An arginine on a loop, flanked by a glycine-rich stretch and a patch of tyrosines, is the most distinctive residue of the site considered here. The target is a DUF433 domain-containing protein from Cyanobacteriota, and its partner is a helical minibinder of 92 residues.

Target sequence: MNKRTQLLEVIAALPEELVDQALNYVQMLQHPIQITPGVCGGQARIRNTRIPLWTLVSYRQQGAPDEELLANYPGLTAEDLSAAWHYYEQNPEQIDQEIAQDDLV

Starting binder: MSEEEKELLDEVDEYVRIAEEKGDFAPLDDLYTEIKFLIIRIKKSGKDEERRLKNIRKILEKLKKRYEKTKNPKIKKRMKRYIKKLEKLIDQ

Backbone model:
């Protein structure tokens, strides 16, 4: 039996009360950066946290090293920051616009 | 007061407590973002704007009271910045 078929069978047998948690874990594996309407204003965020990506990028642009970011966001890992920087490299206009909108506030 | 406004009002104390205990900016970023976009939606809608912004000012006043009692310097500094930005946004 291949791994994909085995995974589908495990999911199909999950007790109903665990389904939401399992879905969340799978979504995080596929998309370390999440966009959900109504969470963080619909802005990109780290996994299932409420930390907007633009906040981390803005902090870094002001000169904060990864060590400082991890100290001020103890729920994050170095892998989370790597994913955030990669996402920014792929979506610079989106994140720059979000930063600029907050600066006007 | 809407359910969203009541929820934010109730959450201020808990979120600030968590932020201060853990030295964690995330709960403050969350509160700021939720309040910011609520203000934006209220102003974009225009419906009951004065009444709804008065309710937002109550939430902000609670945040200011927590700020005065906050002792962790980095948390206090971040709260001050967000309070200032929210005040500016309300007054625009």
């Amino acid at each position: 039996m291949n791994k994909r078929t085995q995974l589908l069978e495990v999911i199909a047998a999950l007790p109903e009360e665990l389904v939401d948690q399992a879905l969340n874990y799978v979504q995080m594996l596929q998309h370390p950066i999440q966009i959900t309407p109504g969470v963080c204003g619909g802005q990109a965020r780290i996994r299932n946290t409420r930390i907007p990506l633009w906040t981390l990028v803005s902090y870094r642009q002001q000169g904060a090293p990864d060590e400082e970011l991890l100290a001020n966001y103890p729920g994050l890992t170095a892998e989370d920051l790597s994913a955030a920087w990669h996402y920014y490299e792929q979506n610079p206009e989106q994140i720059d616009q979000e930063i600029a909108q907050d600066d006007l506030v | 007061m809407s359910e969203e406004e009541k929820e934010l009002l109730d959450e201020v104390d808990e979120y600030v407590r968590i932020a201060e205990e853990k030295g964690d900016f995330a709960p403050l970023d969350d509160l700021y973002t939720e309040i910011k976009f609520l203000i934006i939606r209220i102003k974009k809608s225009g419906k009951d704007e004065e009444r709804r912004l008065k309710n937002i000012r109550k939430i902000l006043e609670k945040l200011k009271k927590r700020y005065e009692k906050t002792k962790n310097p980095k948390i206090k500094k971040r709260m001050k910045r967000y309070i200032k930005k929210l005040e500016k946004l309300i007054d625009q």

All structures are computed, and every effect on binding is a prediction drawn from them rather than a measurement. Initially, binder helix 2 runs past the target's Y73, R50 and C40, while helix 4 reaches N72, Y73, D102 and V105. Each design is made from, and compared with, the best one so far, called the baseline.

## Design 1: positions 25 and 74

F25→V + K74→M is predicted to destabilize the complex. On binder helix 2, F25 lies against the target's Y59, N72 and Y73. Valine keeps the backbone hydrogen bond to N72 but no longer reaches Y59, while methionine on helix 4 touches N72 without lysine's hydrogen bond. Either loss could matter, and new bonds from binder R78 and R81 to Y59 apparently do not compensate.

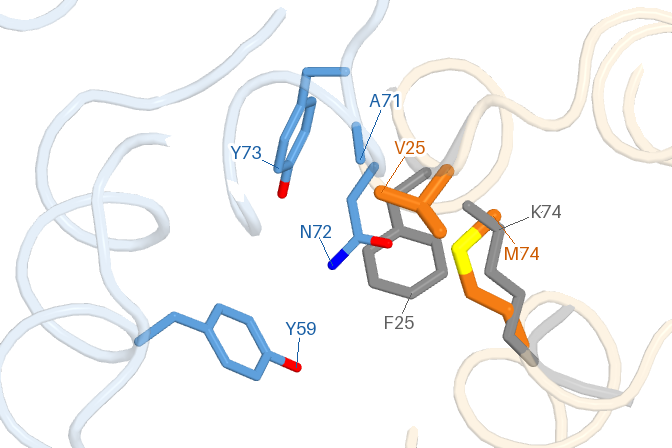
F25→V + K74→M near target Y59, N72 and Y73, with old side chains gray, new ones orange and target residues blue. In every panel, a dashed line is a polar contact in that particular model; the text counts only contacts that most of the models share.

## Design 2: positions 36 and 37

For K36→A + F37→Y, the prediction is strong destabilization. In the baseline, these helix 2 residues provide a salt bridge to the target's D102 and a ring against its G41 and Q43. Alanine cannot form that bridge, but the variant cannot be placed reliably on the target, and the share of each mutation is unknown.

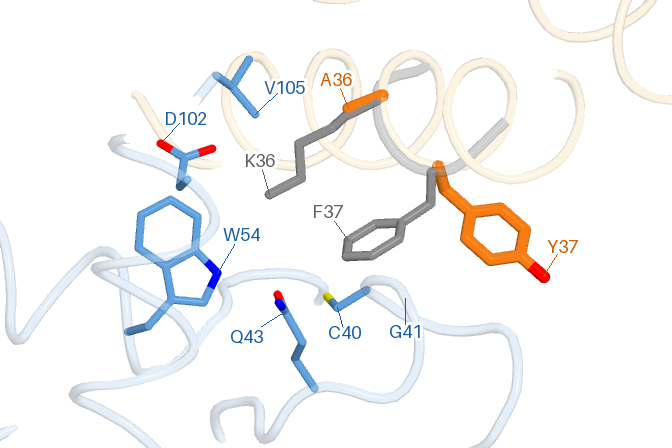
K36→A + F37→Y overlaid on the baseline pose, beside target G41, Q43 and D102.

## Design 3: position 85

K85→Y is expected to make the complex less stable. Tyrosine on helix 4 still touches the target's D102 but gives up the salt bridge, and binder K88 and L89 lose contact with target V105. Despite new hydrogen bonds elsewhere, the result suggests that this acidic end of the site prefers a positive partner.

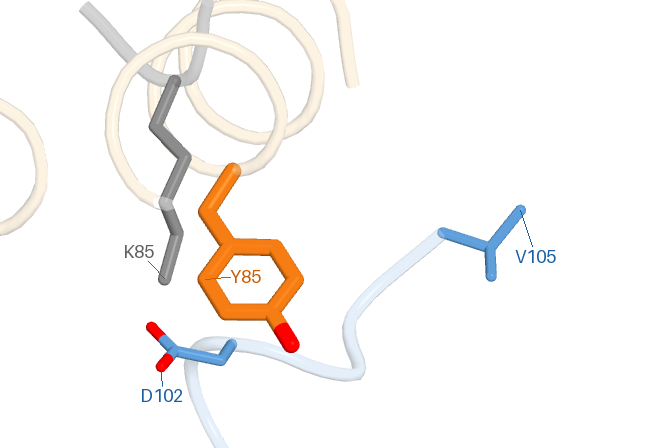
K85→Y with target D102 and V105.

## Design 4: position 24

The mutation D24→N is predicted to destabilize the complex. This residue, in the loop before helix 2, rests against the target's P74 in either form, so the contacts do not explain the result. Because the side chains are similar in size, the lost charge is a possible cause.

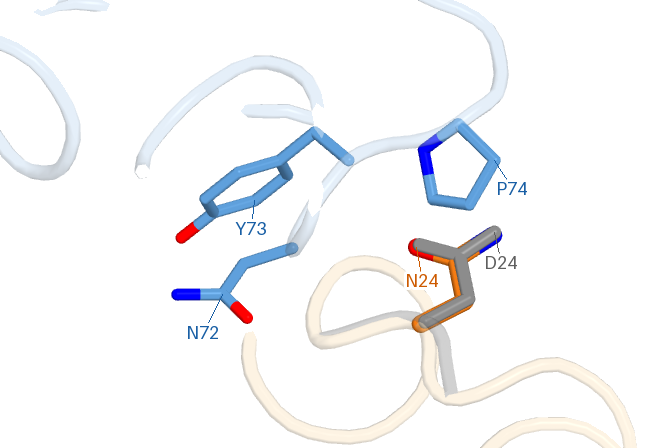
D24→N beside target N72, Y73 and P74.

## Design 5: positions 26, 29 and 32

A26→W + D29→I + Y32→I brings a large predicted loss of stability. Along helix 2, A26 originally fits against the target's I51 and Y73, while D29 and Y32 form hydrogen bonds with target Y73 and D102, respectively. Tryptophan may be too bulky, and isoleucine side chains cannot make those bonds. No dependable arrangement emerges in which to check either idea.

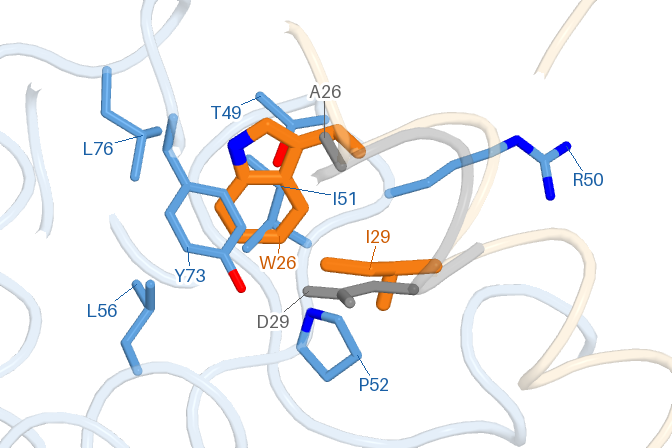
A26→W + D29→I superimposed on the baseline pose, near target I51, P52 and Y73.

## Design 6: positions 22, 34 and 37

K22→N + E34→N + F37→D is predicted to stabilize the complex and becomes the baseline. On helix 2, position 34 trades a salt bridge with the target's R50 for a hydrogen bond to the backbone of G41. D37 stays against G41 without reaching Q43, and position 22 on helix 1 still only grazes target P74.

Elsewhere, binder D30 gains a bond to the target's C40 backbone, and binder Y15 and D29 settle against R50 and P52. Short polar side chains plausibly suit a glycine-rich loop, whose backbone is accessible, although no single mutation can take the credit.

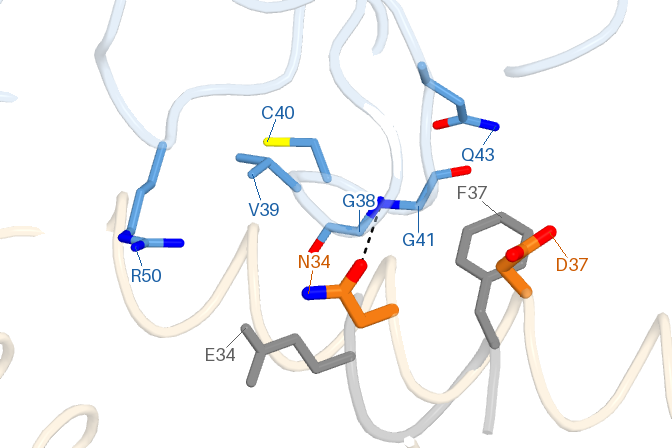
E34→N + F37→D with target C40, G41, Q43 and R50.

## Design 7: positions 32 and 78

With Y32→F + R78→E, predicted stability falls. Phenylalanine on helix 2 remains against the target's W54 and D102 but lacks the hydroxyl that bonded to D102, and binder K36 also loses its salt bridge there. Glutamate on helix 4 keeps a hydrogen bond to target Y59 while reversing the charge. Either mutation could be responsible.

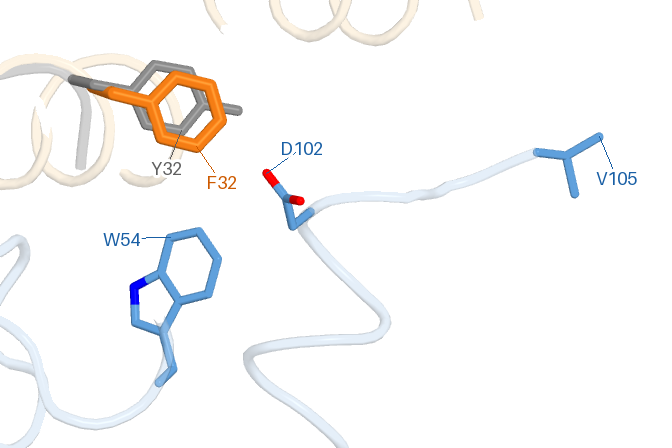
Y32→F near target W54, D102 and V105.

## Design 8: positions 29 and 30

D29→V + D30→L is predicted to destabilize the complex severely. In the baseline, D29 on helix 2 forms a hydrogen bond with the target's Y73, and D30 engages both the charge of R50 and the backbone of C40. Hydrocarbon side chains can do none of this, which may explain why the variant finds no convincing placement.

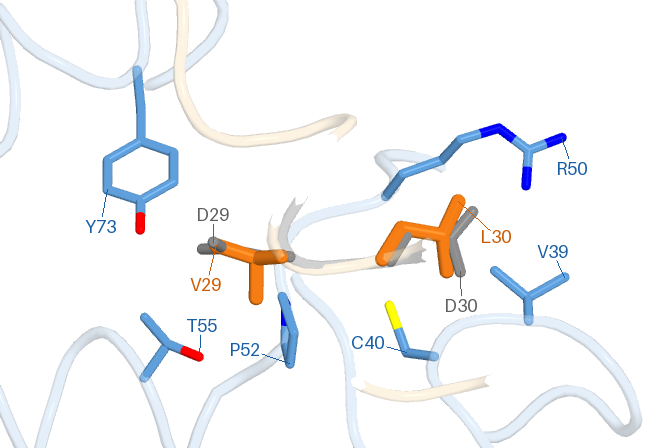
D29→V + D30→L laid over the baseline pose, with target C40, R50, P52 and Y73.

## Design 9: positions 15, 25 and 40

A less stable complex is predicted for Y15→I + F25→M + I40→A. Position 15 on helix 1 loses its hydrogen bond and contact with the target's R50, and position 40 on helix 2 no longer reaches Q101. Methionine at 25, like valine earlier, retains target N72 and Y73 but loses Y59. This hints at a preference for the aromatic ring, though neither replacement is tested alone.

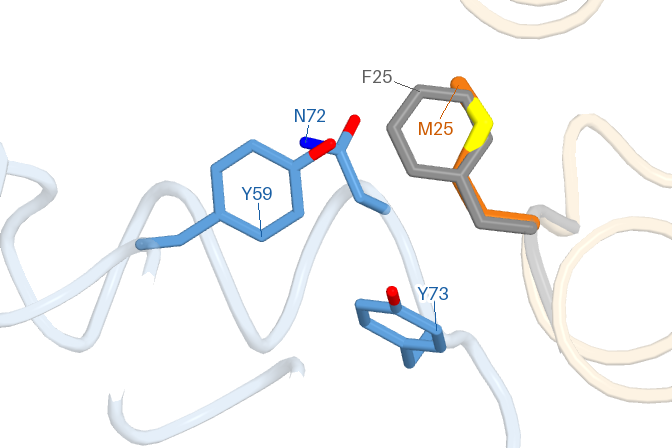
F25→M among target Y59, N72 and Y73.

## Design 10: positions 33 and 78

T33→G + R78→K is predicted to stabilize the complex, and both mutations are carried forward. Threonine on helix 2 lay against the target's C40, whereas glycine only brushes C40 and G41. Neighbouring binder N34 gains a bond to the target's G38 backbone, perhaps because the loop now has more room. On helix 4, lysine forms hydrogen bonds with target Y59 and Y73, where the baseline arginine engaged Y59. The contributions cannot be separated.

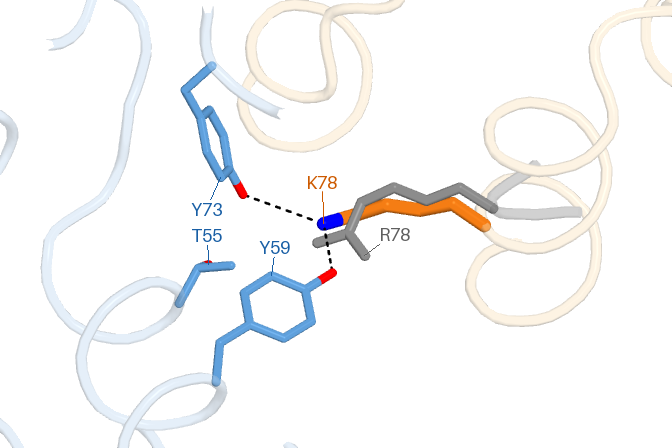
R78→K with target T55, Y59 and Y73.

## Design 11: position 78

K78→E lowers the predicted stability of the complex. Glutamate keeps the hydrogen bond to the target's Y59 but not that to Y73, and binder K85 sits less closely against target D102. In line with design 7, a long, positively charged hydrogen-bond donor seems to suit these tyrosines better than an acid.

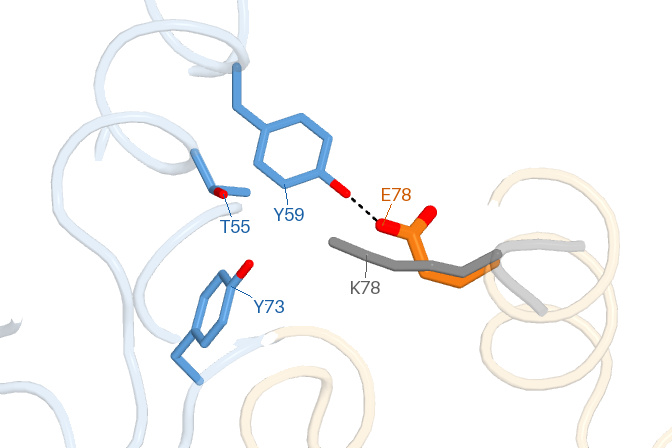
K78→E beside target T55, Y59 and Y73.

## Design 12: position 37

D37→Y is expected to destabilize the complex greatly. Locally, tyrosine adds contact with the target's C40 and a hydrogen bond to Q43. Farther away, however, binder Y15 and A26 lose their close fit with target R50, as does D29 with P52. A large ring at this loop may shift the binder at a cost that outweighs the local gains.

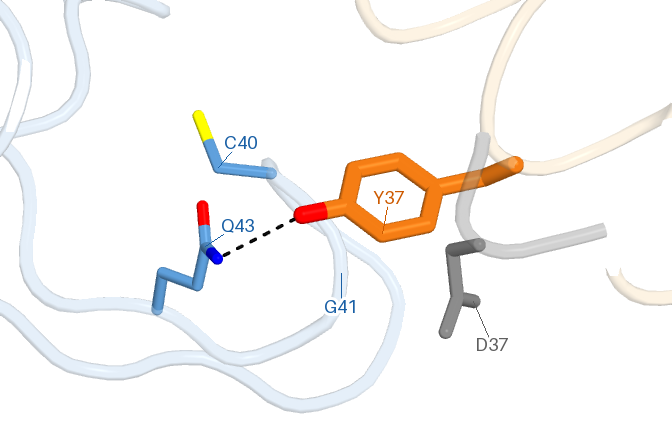
D37→Y near target C40, G41 and Q43.

## Design 13: positions 25 and 26

For F25→D + A26→E, a steep drop in stability is predicted. The start of helix 2 normally presents a ring to the target's Y59, N72 and Y73, and a methyl group to R50 and Y73. Carboxylates would probably be costly to bury here, even near an arginine, but the variant's position is too uncertain to confirm this.

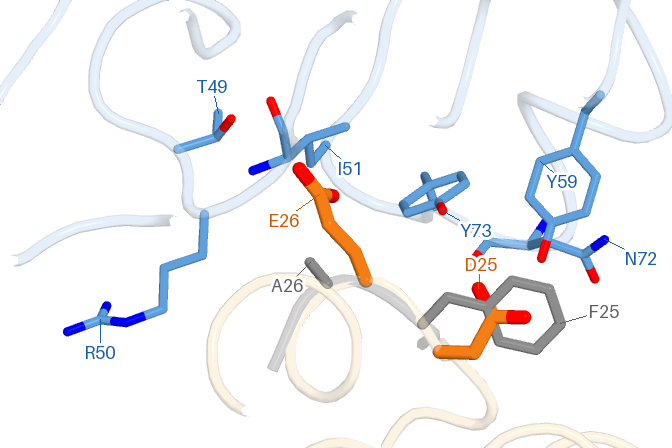
F25→D + A26→E overlaid on the baseline pose, with target R50, Y59, N72 and Y73.

## Design 14: position 24 revisited

On the present baseline, D24→N is predicted to destabilize the complex strongly. Contact with the target's P74 again survives, but now binder Y15 and A26 fit less closely against target R50, and D29 parts from P52. The aspartate may help to position the loop and the start of helix 2, where a negative charge is generally favorable.

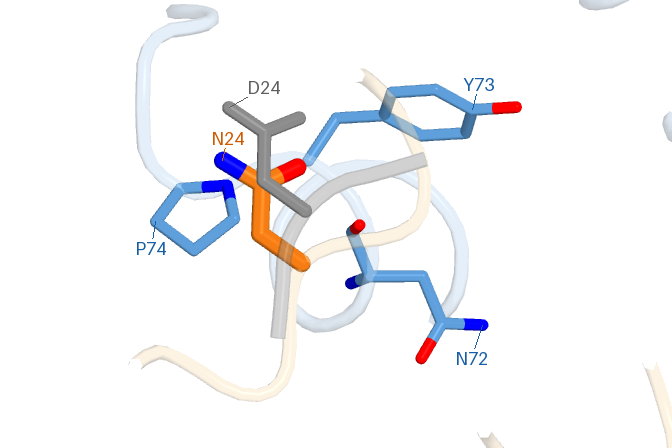
D24→N with target N72, Y73 and P74.

## Design 15: positions 40, 74 and 89

I40→V + K74→H + L89→P leaves the modelled complex much less stable. Valine on helix 2 gives up a marginal contact with the target's Q101, and histidine on helix 4 loses the hydrogen bond to N72. Proline meets target V105, while binder K85 loses that contact. Proline may also distort the end of helix 4, but its effect is not isolated.

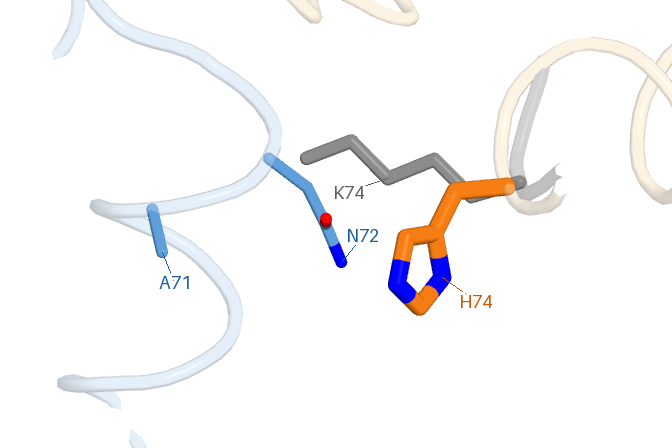
K74→H beside target A71 and N72.

## Design 16: position 15

Y15→D is predicted to stabilize the complex and joins the baseline. On helix 1, a tyrosine that lay against the target's R50 and formed a hydrogen bond with it gives way to a salt bridge, and binder E11 now pairs with R50 too. Since this mutation stands alone, the gain belongs to it, most likely through better charge complementarity around the arginine.

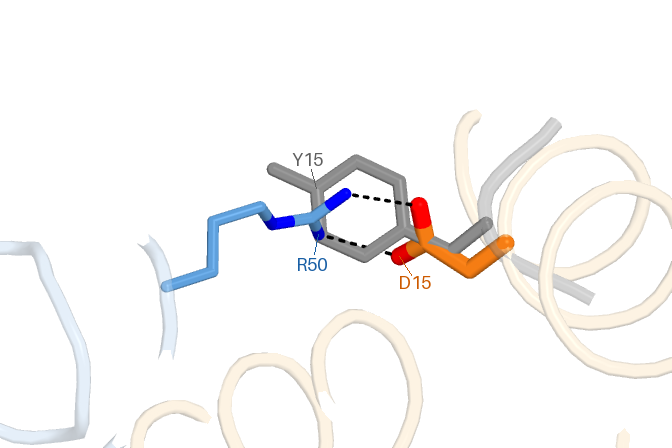
Y15→D with target R50.

## Design 17: position 30

Strong destabilization is predicted for D30→Y. Tyrosine on helix 2 still touches the target's R50 but forms neither the salt bridge nor the bond to the C40 backbone. Binder D15 also loses its bridge to R50, and N34 its bond to target G38. The aspartate therefore appears to organize a polar network spanning the arginine and the glycine-rich loop.

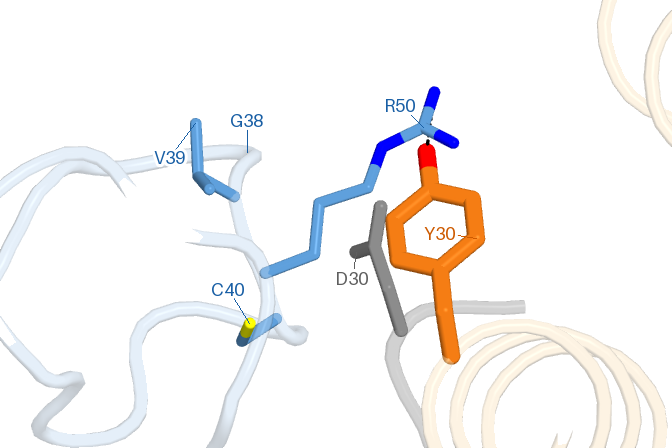
D30→Y near target G38, C40 and R50.

## Design 18: position 29

D29→A is predicted to destabilize the complex sharply. Aspartate on helix 2 sits against the target's P52 and Y73 and forms a hydrogen bond with the latter. With alanine, no trustworthy binding arrangement is found. As alanine is small and favors helices, the missing carboxylate is a likelier cause than crowding or misfolding.

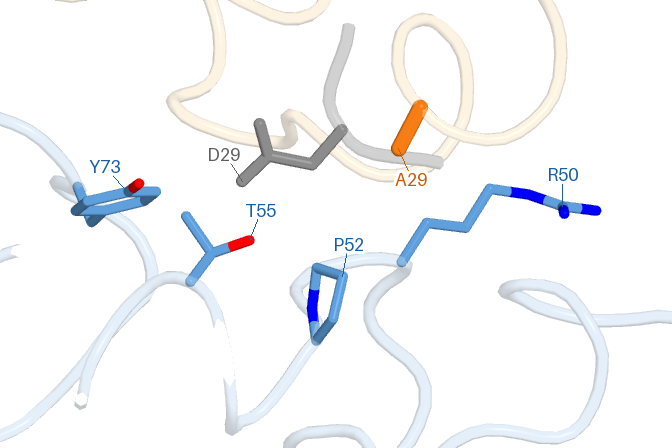
D29→A superimposed on the baseline pose, beside target P52, T55 and Y73.

## Design 19: positions 29, 30 and 37

D29→I + D30→I + D37→Y produces a large predicted destabilization. It removes the helix 2 aspartates that meet the target's Y73, R50, C40 and G41, and the binder's placement becomes unreliable. This agrees with designs 12, 17 and 18, where changing each position alone is already costly.

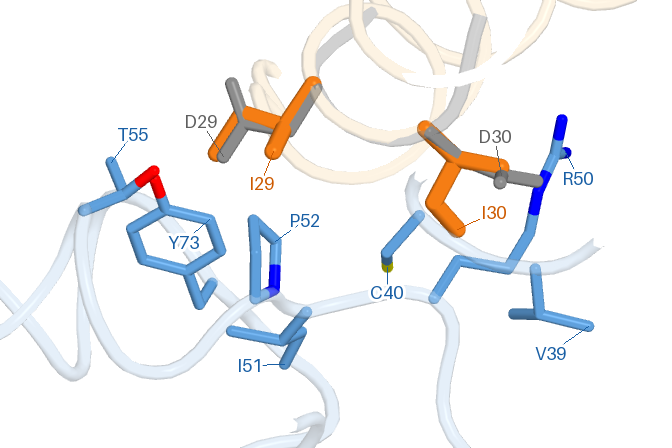
D29→I + D30→I laid over the baseline pose, near target C40, R50, P52 and Y73.

## What the target favors

The best binder overall is design 16, which carries Y15→D + K22→N + T33→G + E34→N + F37→D + R78→K. Its complex is predicted to be far more stable than the starting one, and its interface is modelled with confidence.

Final binder: MSEEEKELLDEVDEDVRIAEENGDFAPLDDLYGNIKDLIIRIKKSGKDEERRLKNIRKILEKLKKRYEKTKNPKIKKKMKRYIKKLEKLIDQ

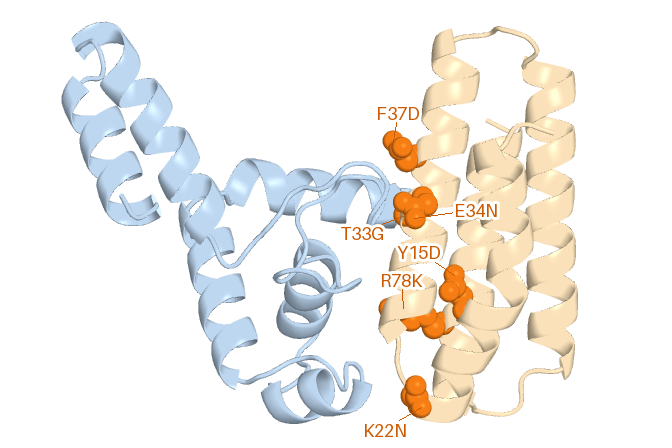
The whole final complex, with the target pale blue, the binder pale orange and side chains that differ from the start as orange spheres.

The predictions favor an acidic binder face around the target's R50 and Y73. Single mutations give the clearest support: binder D29 bonds to Y73, D30 links R50 with the C40 backbone, and D15 pairs with R50, accompanied by E11. Aspartate is also preferred to asparagine at binder position 24, although its own contact does not show why. Opposite the target's glycine-rich loop, small or short polar residues are favored, namely G33, N34 and D37, of which only the last is tested alone.

At the target's Y59, N72 and Y73, the favored binder offers an aromatic F25, a small A26 and the donors K74 and K78, with the evidence for all but K78 coming from combined mutations. At target D102, it offers the positive charge of K85 and, less certainly, the hydroxyl of Y32. The predictions argue against hydrophobic replacements at binder positions 29 and 30, tyrosine at 37 or 85, and an acid at 78 or at 25 and 26 together.